Mutations in a nanobody against a clostridial DUF3343 protein

The target was a DUF3343 domain-containing protein from Clostridia.

Target sequence: MSIRYNLYITFPSIHDVLAMEKALKSVRDTSIRFEIVPTPQSLTKSCSSCIKTDEQNKGAILEIARKTHIPVTGVYLMEDKFS

Starting nanobody sequence: QVQLQESGGGLVQPGGSLRLSCAASGSVSRIAIMGWYRQAPGKQRELVAAINSRGNPDYADSVKGRFTISRDNAKNTVYLQMNSLKPEDTAVYYCTAIGRRGGRHYWGQGTQVTVSS

This is the structural model for those sequences.
């Protein structure tokens, strides 16, 4: 049985989620894999959609958000038992 | 591949209502967000409303309380109910679908909404 950890990045609005998606697709380094998912109900009251990615991408994603001025409301490490 | 077919645009008087529909076909199970953008002449395209796969909606401030987005998962169709329409709502409305895994953004051809007396 393998336990995977996923990083969930939350944003103030759907506009910010979509801006982040566009920014991530614009990076020439395609090693950053991510998904747009409904924000887990256990997480804070932010935008109803968020970015899910591998925990190792935390630094790269936050740097991209900073450089593109996309606000982030939270970063959560969550166990994924459905792998 | 996802194809989007819009309908429901038209000419309406201020205070009136319209309902836009957008049917998605193709690889629809991979769509994370469906929604509507609009673009008025001389303005940048702006997000109007979006709805995720759980049915949670998000709205631009300018339409909150007047517009309602909904989704029929059995038909893979989203609806935008537009009430209390104002001349400032005049624009081409585009249906959009955004893939879960950072896939392609899909766009409809657009439908004209004109609010004029």
């Amino acid at each position: 049985m393998s336990i995977r950890y996923n990083l969930y990045i939350t944003f103030p609005s759907i506009h910010d989620v979509l801006a982040m998606e566009k920014a991530l697709k614009s990076v020439r380094d395609t090693s950053i894999r991510f998904e747009i998912v409904p924000t887990p109900q256990s997480l804070t009251k932010s935008c109803s959609s968020c970015i899910k990615t591998d925990e190792q991408n935390k630094g790269a994603i936050l740097e991209i958000a900073r450089k593109t001025h996309i606000p982030v409301t939270g970063v959560y490490l969550m166990e994924d038992k459905f792998s | 591949q996802v194809q989007l077919q819009e309908s429901g645009g038209g000419l309406v008087q201020p205070g009136g209502s319209l309902r836009l529909s957008c049917a998605a076909s193709g690889s629809v199970s991979r769509i994370a967000i469906m929604g509507w953008y609009r673009q008025a002449p001389g303005k940048q395209r702006e997000l109007v409303a979006a709805i995720n796969s759980r049915g949670n909606p998000d709205y631009a401030d300018s339409v909150k309380g007047r517009f309602t987005i909904s989704r029929d998962n059995a038909k893979n169709t989203v609806y935008l109910q537009m009430n209390s329409l104002k001349p400032e709502d005049t624009a081409v409305y585009y249906c959009t679908a955004i893939g879960r895994r950072g896939g392609r953004h899909y766009w409809g051809q657009g439908t004209q909404v004109t609010v004029s007396s």

All structures and binding outcomes described here were predicted by computation, and none was measured.

1. The first variant was R100L+G103A+H105R, all in the nanobody's CDR3. R100 had a salt bridge to target E35 and a backbone hydrogen bond to target I36, while the G103 backbone and H105 hydrogen-bonded to target K25 and E21, respectively. Predicted affinity decreased sharply. R105 formed a salt bridge with target E21, but L100 and A103 only grazed the surface, suggesting that the loop had lost its hold on the target strand.

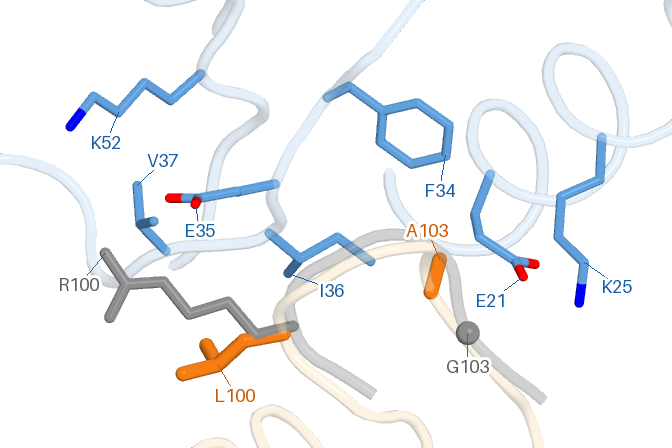
R100L and G103A near target E21, K25 and F34 to V37, with old side chains in gray, new ones in orange and target residues in blue. Throughout, dashed lines are the polar contacts of just the one model drawn; only those that persist from model to model count as bonds in the text.

2. A32K+R100K+G103T changed CDR1 residue A32, which rested against target I36, along with the CDR3 contacts to target E35, I36 and K25. There was a large decrease in predicted affinity, and the nanobody could not be placed reliably. Lysine and threonine may have crowded sites that had held very small residues, although their effects were not separated.

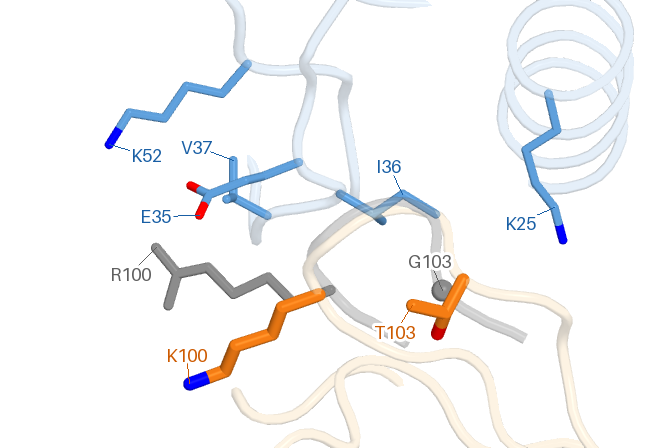
R100K and G103T overlaid on the parent's pose, near target K25, E35 and I36.

3. In G99A+G102R+G103S, three CDR3 glycines acquired side chains. G99 had brushed target I36, G102 had brushed target E21, K25 and F34, and G103 had bonded to target K25. Predicted affinity decreased. S103 kept that bond and packed against target E21 and F34, but A99 made no stable contact, R102 lay near the positive target R33, and framework L47 left target I14. Charge repulsion or reduced loop flexibility could have outweighed the added packing.

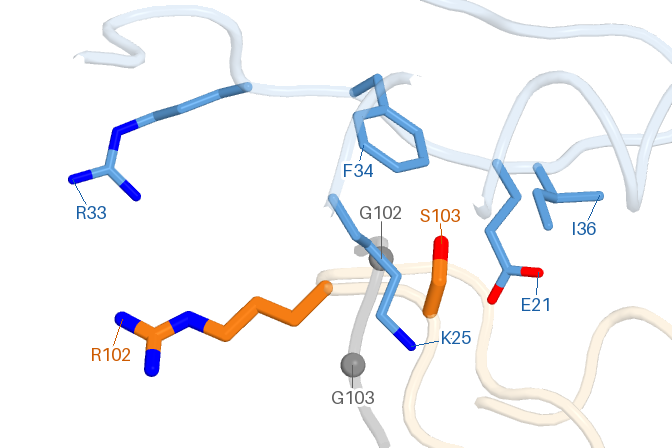
G103S and G102R with target E21, K25, R33, F34 and I36.

4. I33Y+A50L+S53T enlarged I33, which packed against target I14 and I36, and two CDR2 residues, A50 and S53, which lightly touched target I14 and P38, respectively. Predicted affinity fell steeply, with no dependable binding geometry. Tyrosine and leucine together may have been too bulky for the space around target I14.

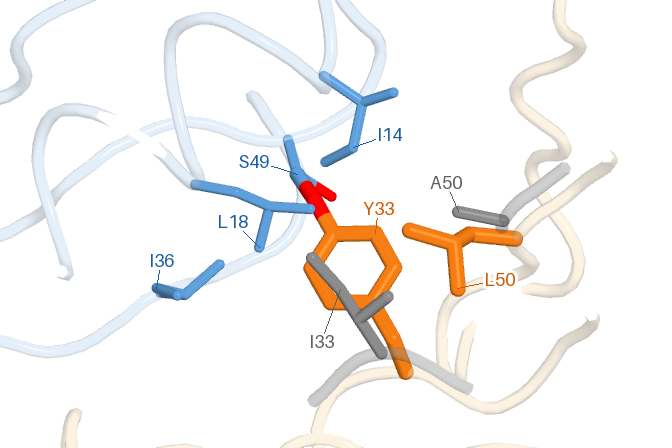
I33Y and A50L beside target I14, L18, I36 and S49.

5. H105R alone replaced the histidine that lay against target E21 and hydrogen-bonded to it. Predicted affinity was essentially unchanged, so the starting nanobody remained the parent sequence. The arginine made a salt bridge with target E21 and reached the backbone of target L18, perhaps gaining only enough to pay for desolvating and ordering a long side chain. This mutation by itself therefore did not account for the loss in variant 1.

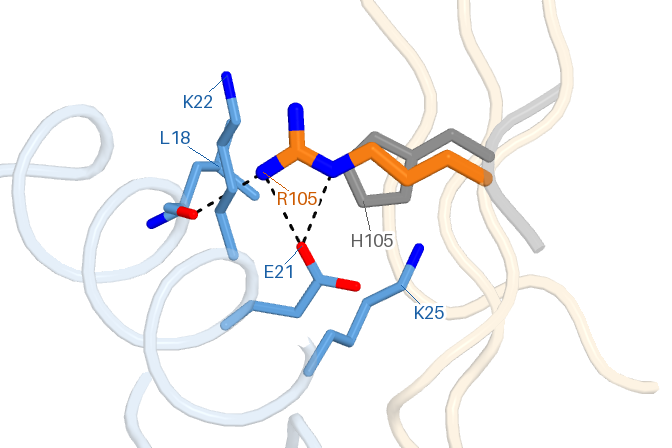
H105R with target L18, E21, K22 and K25.

6. N52Y+N56V+H105Q altered three polar contacts. In CDR2, N52 packed against target P38 and hydrogen-bonded to target S49 and the S48 backbone, with N56 also touching that S48; H105 bonded to target E21. The variant showed a large decrease in predicted affinity and had no well-defined pose. A tyrosine probably could not reproduce the short asparagine's hydrogen bonds, though the other mutations may have contributed.

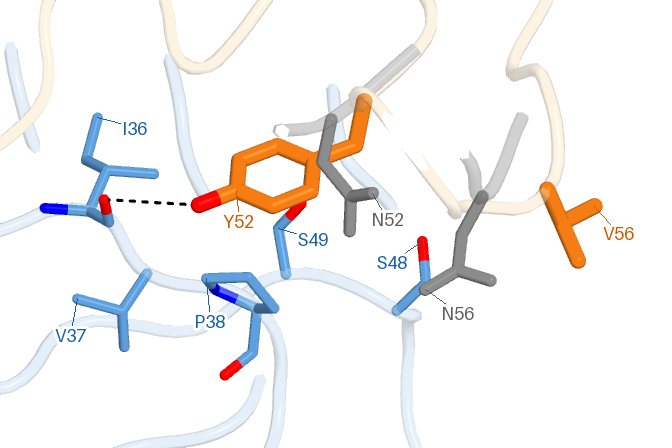
N52Y and N56V near target P38, S48 and S49.

7. I33D+S53Y+R100Y replaced the isoleucine against target I14 and I36, the serine at the edge of target P38, and the arginine paired with target E35. Predicted affinity dropped markedly. No reliable complex emerged, but placing a carboxylate between two hydrophobic side chains was one plausible cost.

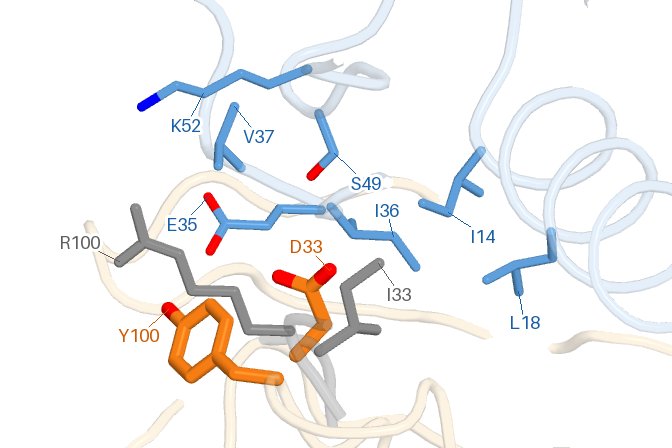
R100Y and I33D overlaid on the parent's pose, near target I14, E35 and I36.

8. S53P+I98Y+R100Y again changed the residues facing target P38 and E35, this time with I98, which contacted L18 on a target helix. A steep decrease in predicted affinity followed, and the binding mode was uncertain. Two aromatic rings might have overfilled the CDR3 contact, or proline might have distorted CDR2.

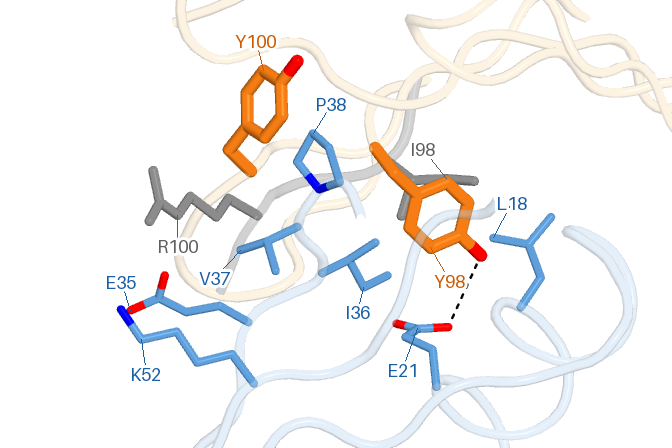
R100Y and I98Y with target L18, E21, E35 and I36.

9. R100K+R101F+G103L removed both arginines that formed salt bridges with target E35, as well as the glycine bonded to target K25. Predicted affinity decreased greatly. L103 retained the backbone bond and packed against target K25 and F34, and F101 lay against target E35, but K100 scarcely reached the surface. The new packing apparently did not make up for the lost polar contacts, even with a positive charge kept at position 100.

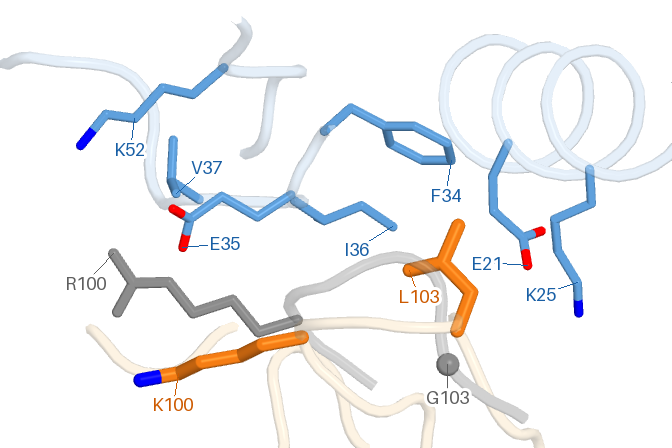
R100K and G103L near target K25, F34, E35 and I36.

10. The single mutation R100L removed an arginine that paired with target E35 while lying near the like-charged target K52. Predicted affinity decreased. Leucine kept the backbone hydrogen bond to target I36 but lost the salt bridge; elsewhere, nanobody L47 lost contact with target I14 and nanobody D58 lost its bond to target S48. In this parent sequence, the arginine's contacts seemed to be worth more than relief from the repulsion.

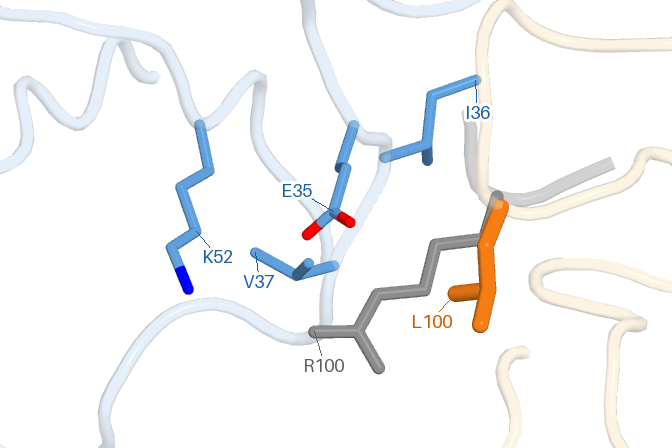
R100L with target E35, I36, V37 and K52.

11. A32T+G102R+H105R changed the alanine against target I36, the glycine skimming target E21, K25 and F34, and the histidine bonded to target E21. Predicted affinity increased, and this variant became the parent sequence. T32 kept the packing and added a hydrogen bond to the target I36 backbone. R102 bonded to the backbones of target I32 and F34 and packed against the latter, while R105 engaged target E21 and L18 as in variant 5. Some contacts were lost, including that of nanobody I33 with target I36. Since H105R alone had been neutral, the new bonds from T32 and R102 were a likely source of the gain, though neither mutation was isolated.

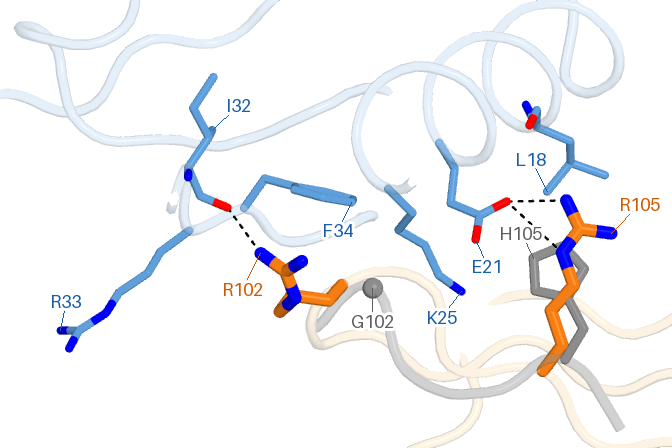
G102R and H105R with target L18, E21, K25 and I32 to F34.

12. I33F+G103A+R104K affected I33, now packed against target I14, and two residues at target K25, where G103 made a backbone bond and R104 only a glancing contact. Predicted affinity fell far below that of the parent sequence, and no trustworthy pose was found. As with tyrosine in variant 4, an aromatic ring at position 33 may have fitted poorly.

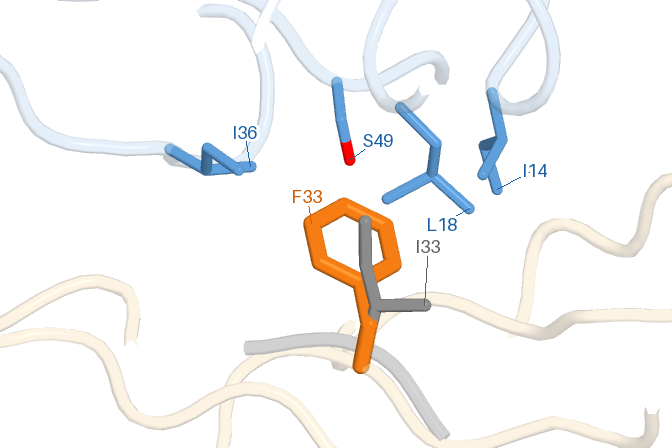
I33F overlaid on the parent's pose, with target I14, L18, I36 and S49.

13. I33M+N52L+R102A touched all three CDRs, replacing the residues that packed against target I14, bonded to target S49, and held target I32 and F34, respectively. The decrease in predicted affinity was large, and the complex was poorly defined. Leucine has no side-chain hydrogen-bonding group and alanine lacks arginine's reach, so several attachments may have weakened together.

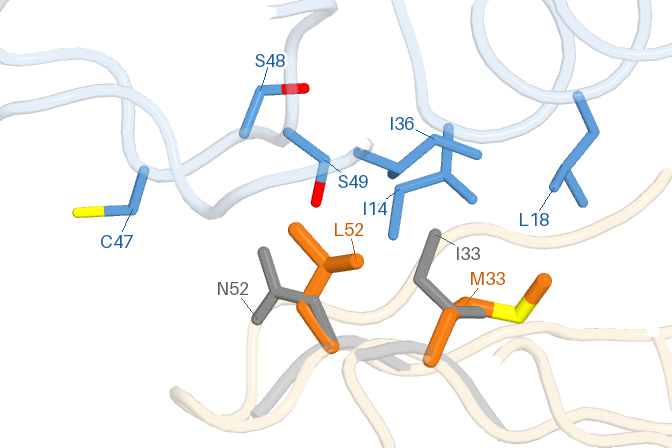
N52L and I33M overlaid on the parent's pose, near target I14, I36, S48 and S49.

14. N52V+R101K+R105Q replaced the asparagine bonded to target S49, an arginine now only skimming target F34 and E35, and the arginine holding target E21 and the L18 backbone. Predicted affinity decreased sharply. There was no reliable structure to inspect, but the new side chains could supply neither the serine hydrogen bond nor the E21 salt bridge, which offered a reasonable explanation.

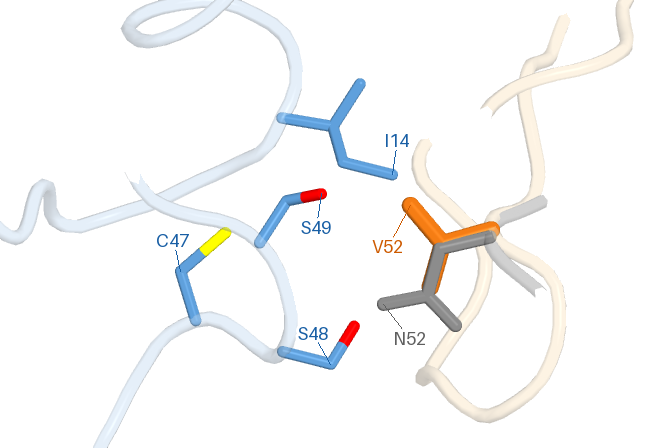
N52V beside target I14, C47, S48 and S49.

15. Y59S+R100L+G103A changed Y59, which had no persistent target contact, R100, which engaged target E35, I36 and V37 near target K52, and G103, bonded to target K25. Predicted affinity increased, and all three mutations were carried forward. L100 packed against target E35, and A103 kept its backbone bond while adding contacts with target F34 and I36; S59 stayed off the interface. Hydrophobic packing also shifted, with nanobody I33 moving from target I14 to I36 and nanobody L47 taking over from I98 at target L18. R100L and G103A had also accompanied R105 in variant 1, so the opposite result depended on some combination of T32, R102 and S59. These perhaps seated CDR3 where nonpolar packing could replace the salt bridge.

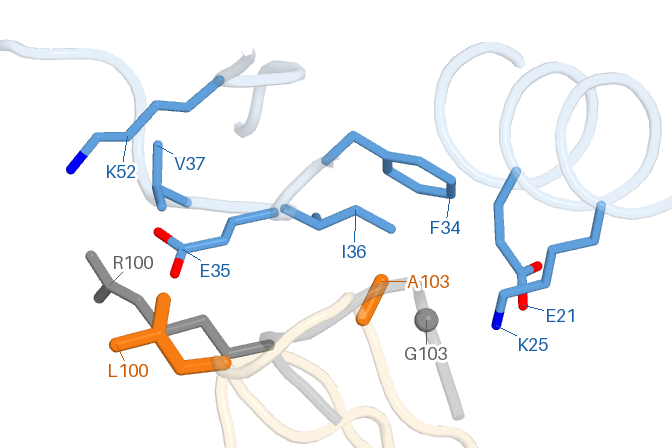
R100L and G103A with target K25, F34 to V37 and K52.

16. In T32S+I98R+R102N, the outgoing T32 bonded to the target I36 backbone, I98 now packed against that same residue, and R102 lay near target R33. Predicted affinity dropped steeply, leaving no convincing pose. Putting a charged arginine against target I36 may have cost more than was gained by removing the like-charge pair.

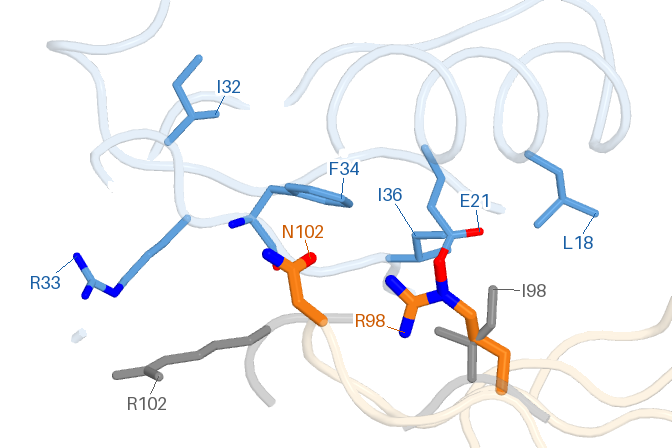
I98R and R102N near target L18, R33, F34 and I36.

17. T32V+N52T+I98P changed two residues contacting target I36, along with N52, which touched target I14 and bonded to target S49. Predicted affinity showed a large decrease. V32 packed along target I36 to P38 without the backbone bond, T52 bonded to target S48 instead of S49, and P98 contacted target E21 and I36. Nanobody I33 gained packing too. The extra contact apparently could not offset the loss of specific hydrogen bonds, or a proline's constraint on CDR3.

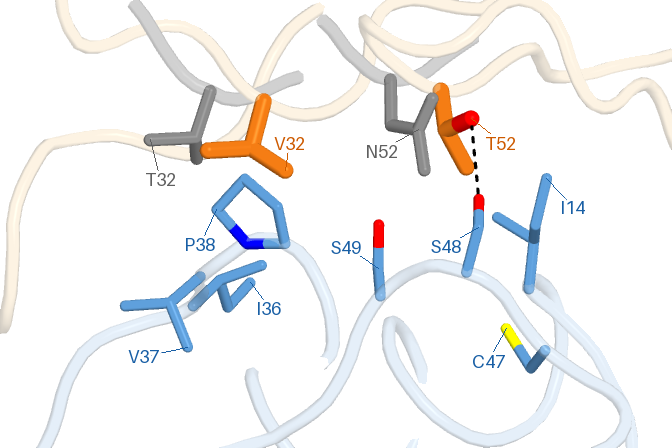
N52T and T32V with target I14, I36 to P38, S48 and S49.

18. R54S+A103D+R105Y altered both CDR2 and CDR3. R54 lay against target P38 and C47 and bonded to the target T39 backbone, A103 contacted target K25, F34 and I36, and R105 paired with target E21. Predicted affinity decreased greatly, and the nanobody's position became uncertain. Losing both arginine contacts and introducing a carboxylate at a hydrophobic patch were each plausible causes.

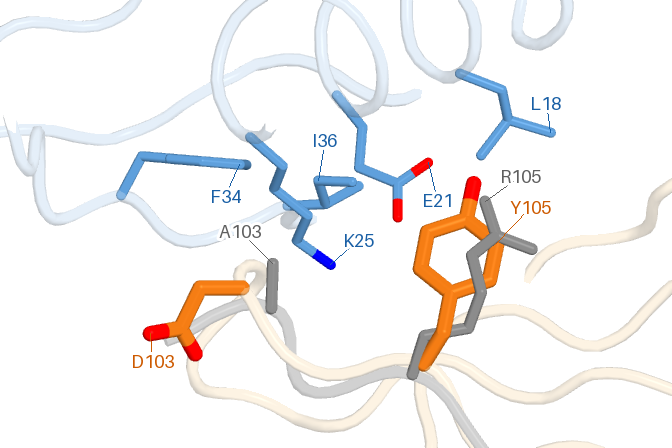
R105Y and A103D overlaid on the parent's pose, with target L18, E21, K25, F34 and I36.

19. S53E lengthened a CDR2 residue that had only brushed target P38. Predicted affinity increased, and the mutation was kept. E53 packed against the proline, while nanobody N56 and D58 regained contact with target S48 and I14, respectively. Nanobody N52 left target I14, and R54 and N56 left target C47. No salt bridge appeared for E53, so the gain probably came from its methylene groups and a reseating of CDR2.

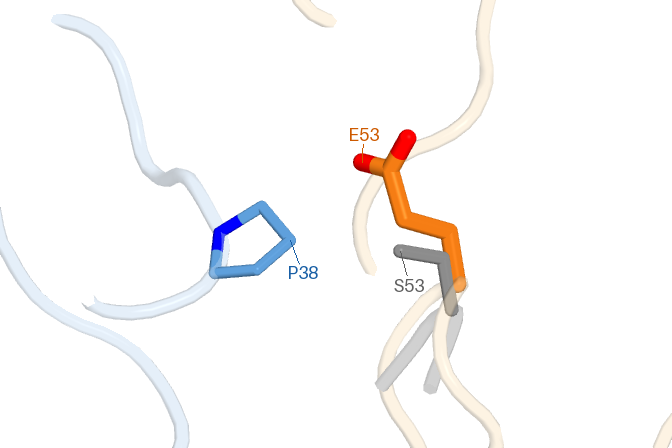
S53E beside target P38.

The best design was variant 19, carrying A32T+S53E+Y59S+R100L+G102R+G103A+H105R. Its predicted affinity was far higher than that of the starting nanobody, and its interface was modelled with confidence.

Final sequence: QVQLQESGGGLVQPGGSLRLSCAASGSVSRITIMGWYRQAPGKQRELVAAINERGNPDSADSVKGRFTISRDNAKNTVYLQMNSLKPEDTAVYYCTAIGLRRARRYWGQGTQVTVSS

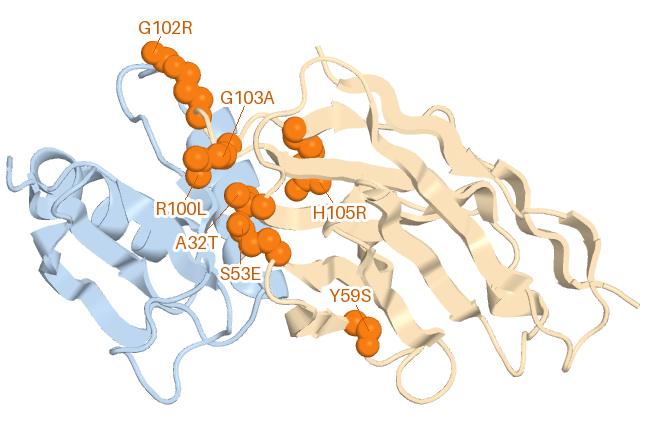
The final complex, with the target in pale blue, the nanobody in pale orange and side chains that differ from the start as orange spheres.

Overall, the predictions favored a binder that hydrogen-bonded to the target backbone at F34 and I36 while covering those hydrophobic side chains. Nanobody T32 and A103 supplied the bonds, and I33, I98 and A103 the aliphatic packing. Leucine at nanobody position 100, against target E35, and alanine at 103 were favored only in combination with other mutations. Nanobody R102 packed against target R33 despite their shared charge, and its individual value remained unresolved.

In CDR2, the predictions favored a short polar N52 bonded to target S48 and S49, with the longer E53 and R54 against target P38 and R54 reaching the target T39 backbone. On the helical side, nanobody L47 and D58 covered target I14, H15 and L18, while target E21 accepted histidine or arginine at nanobody position 105 about equally in the starting background. The changes to avoid appeared to be aromatic or charged residues at nanobody positions 33 and 98, replacement of N52, and a charge at 103. Each occurred only alongside other mutations, so these cautions remained inferences from variants with much lower predicted affinity.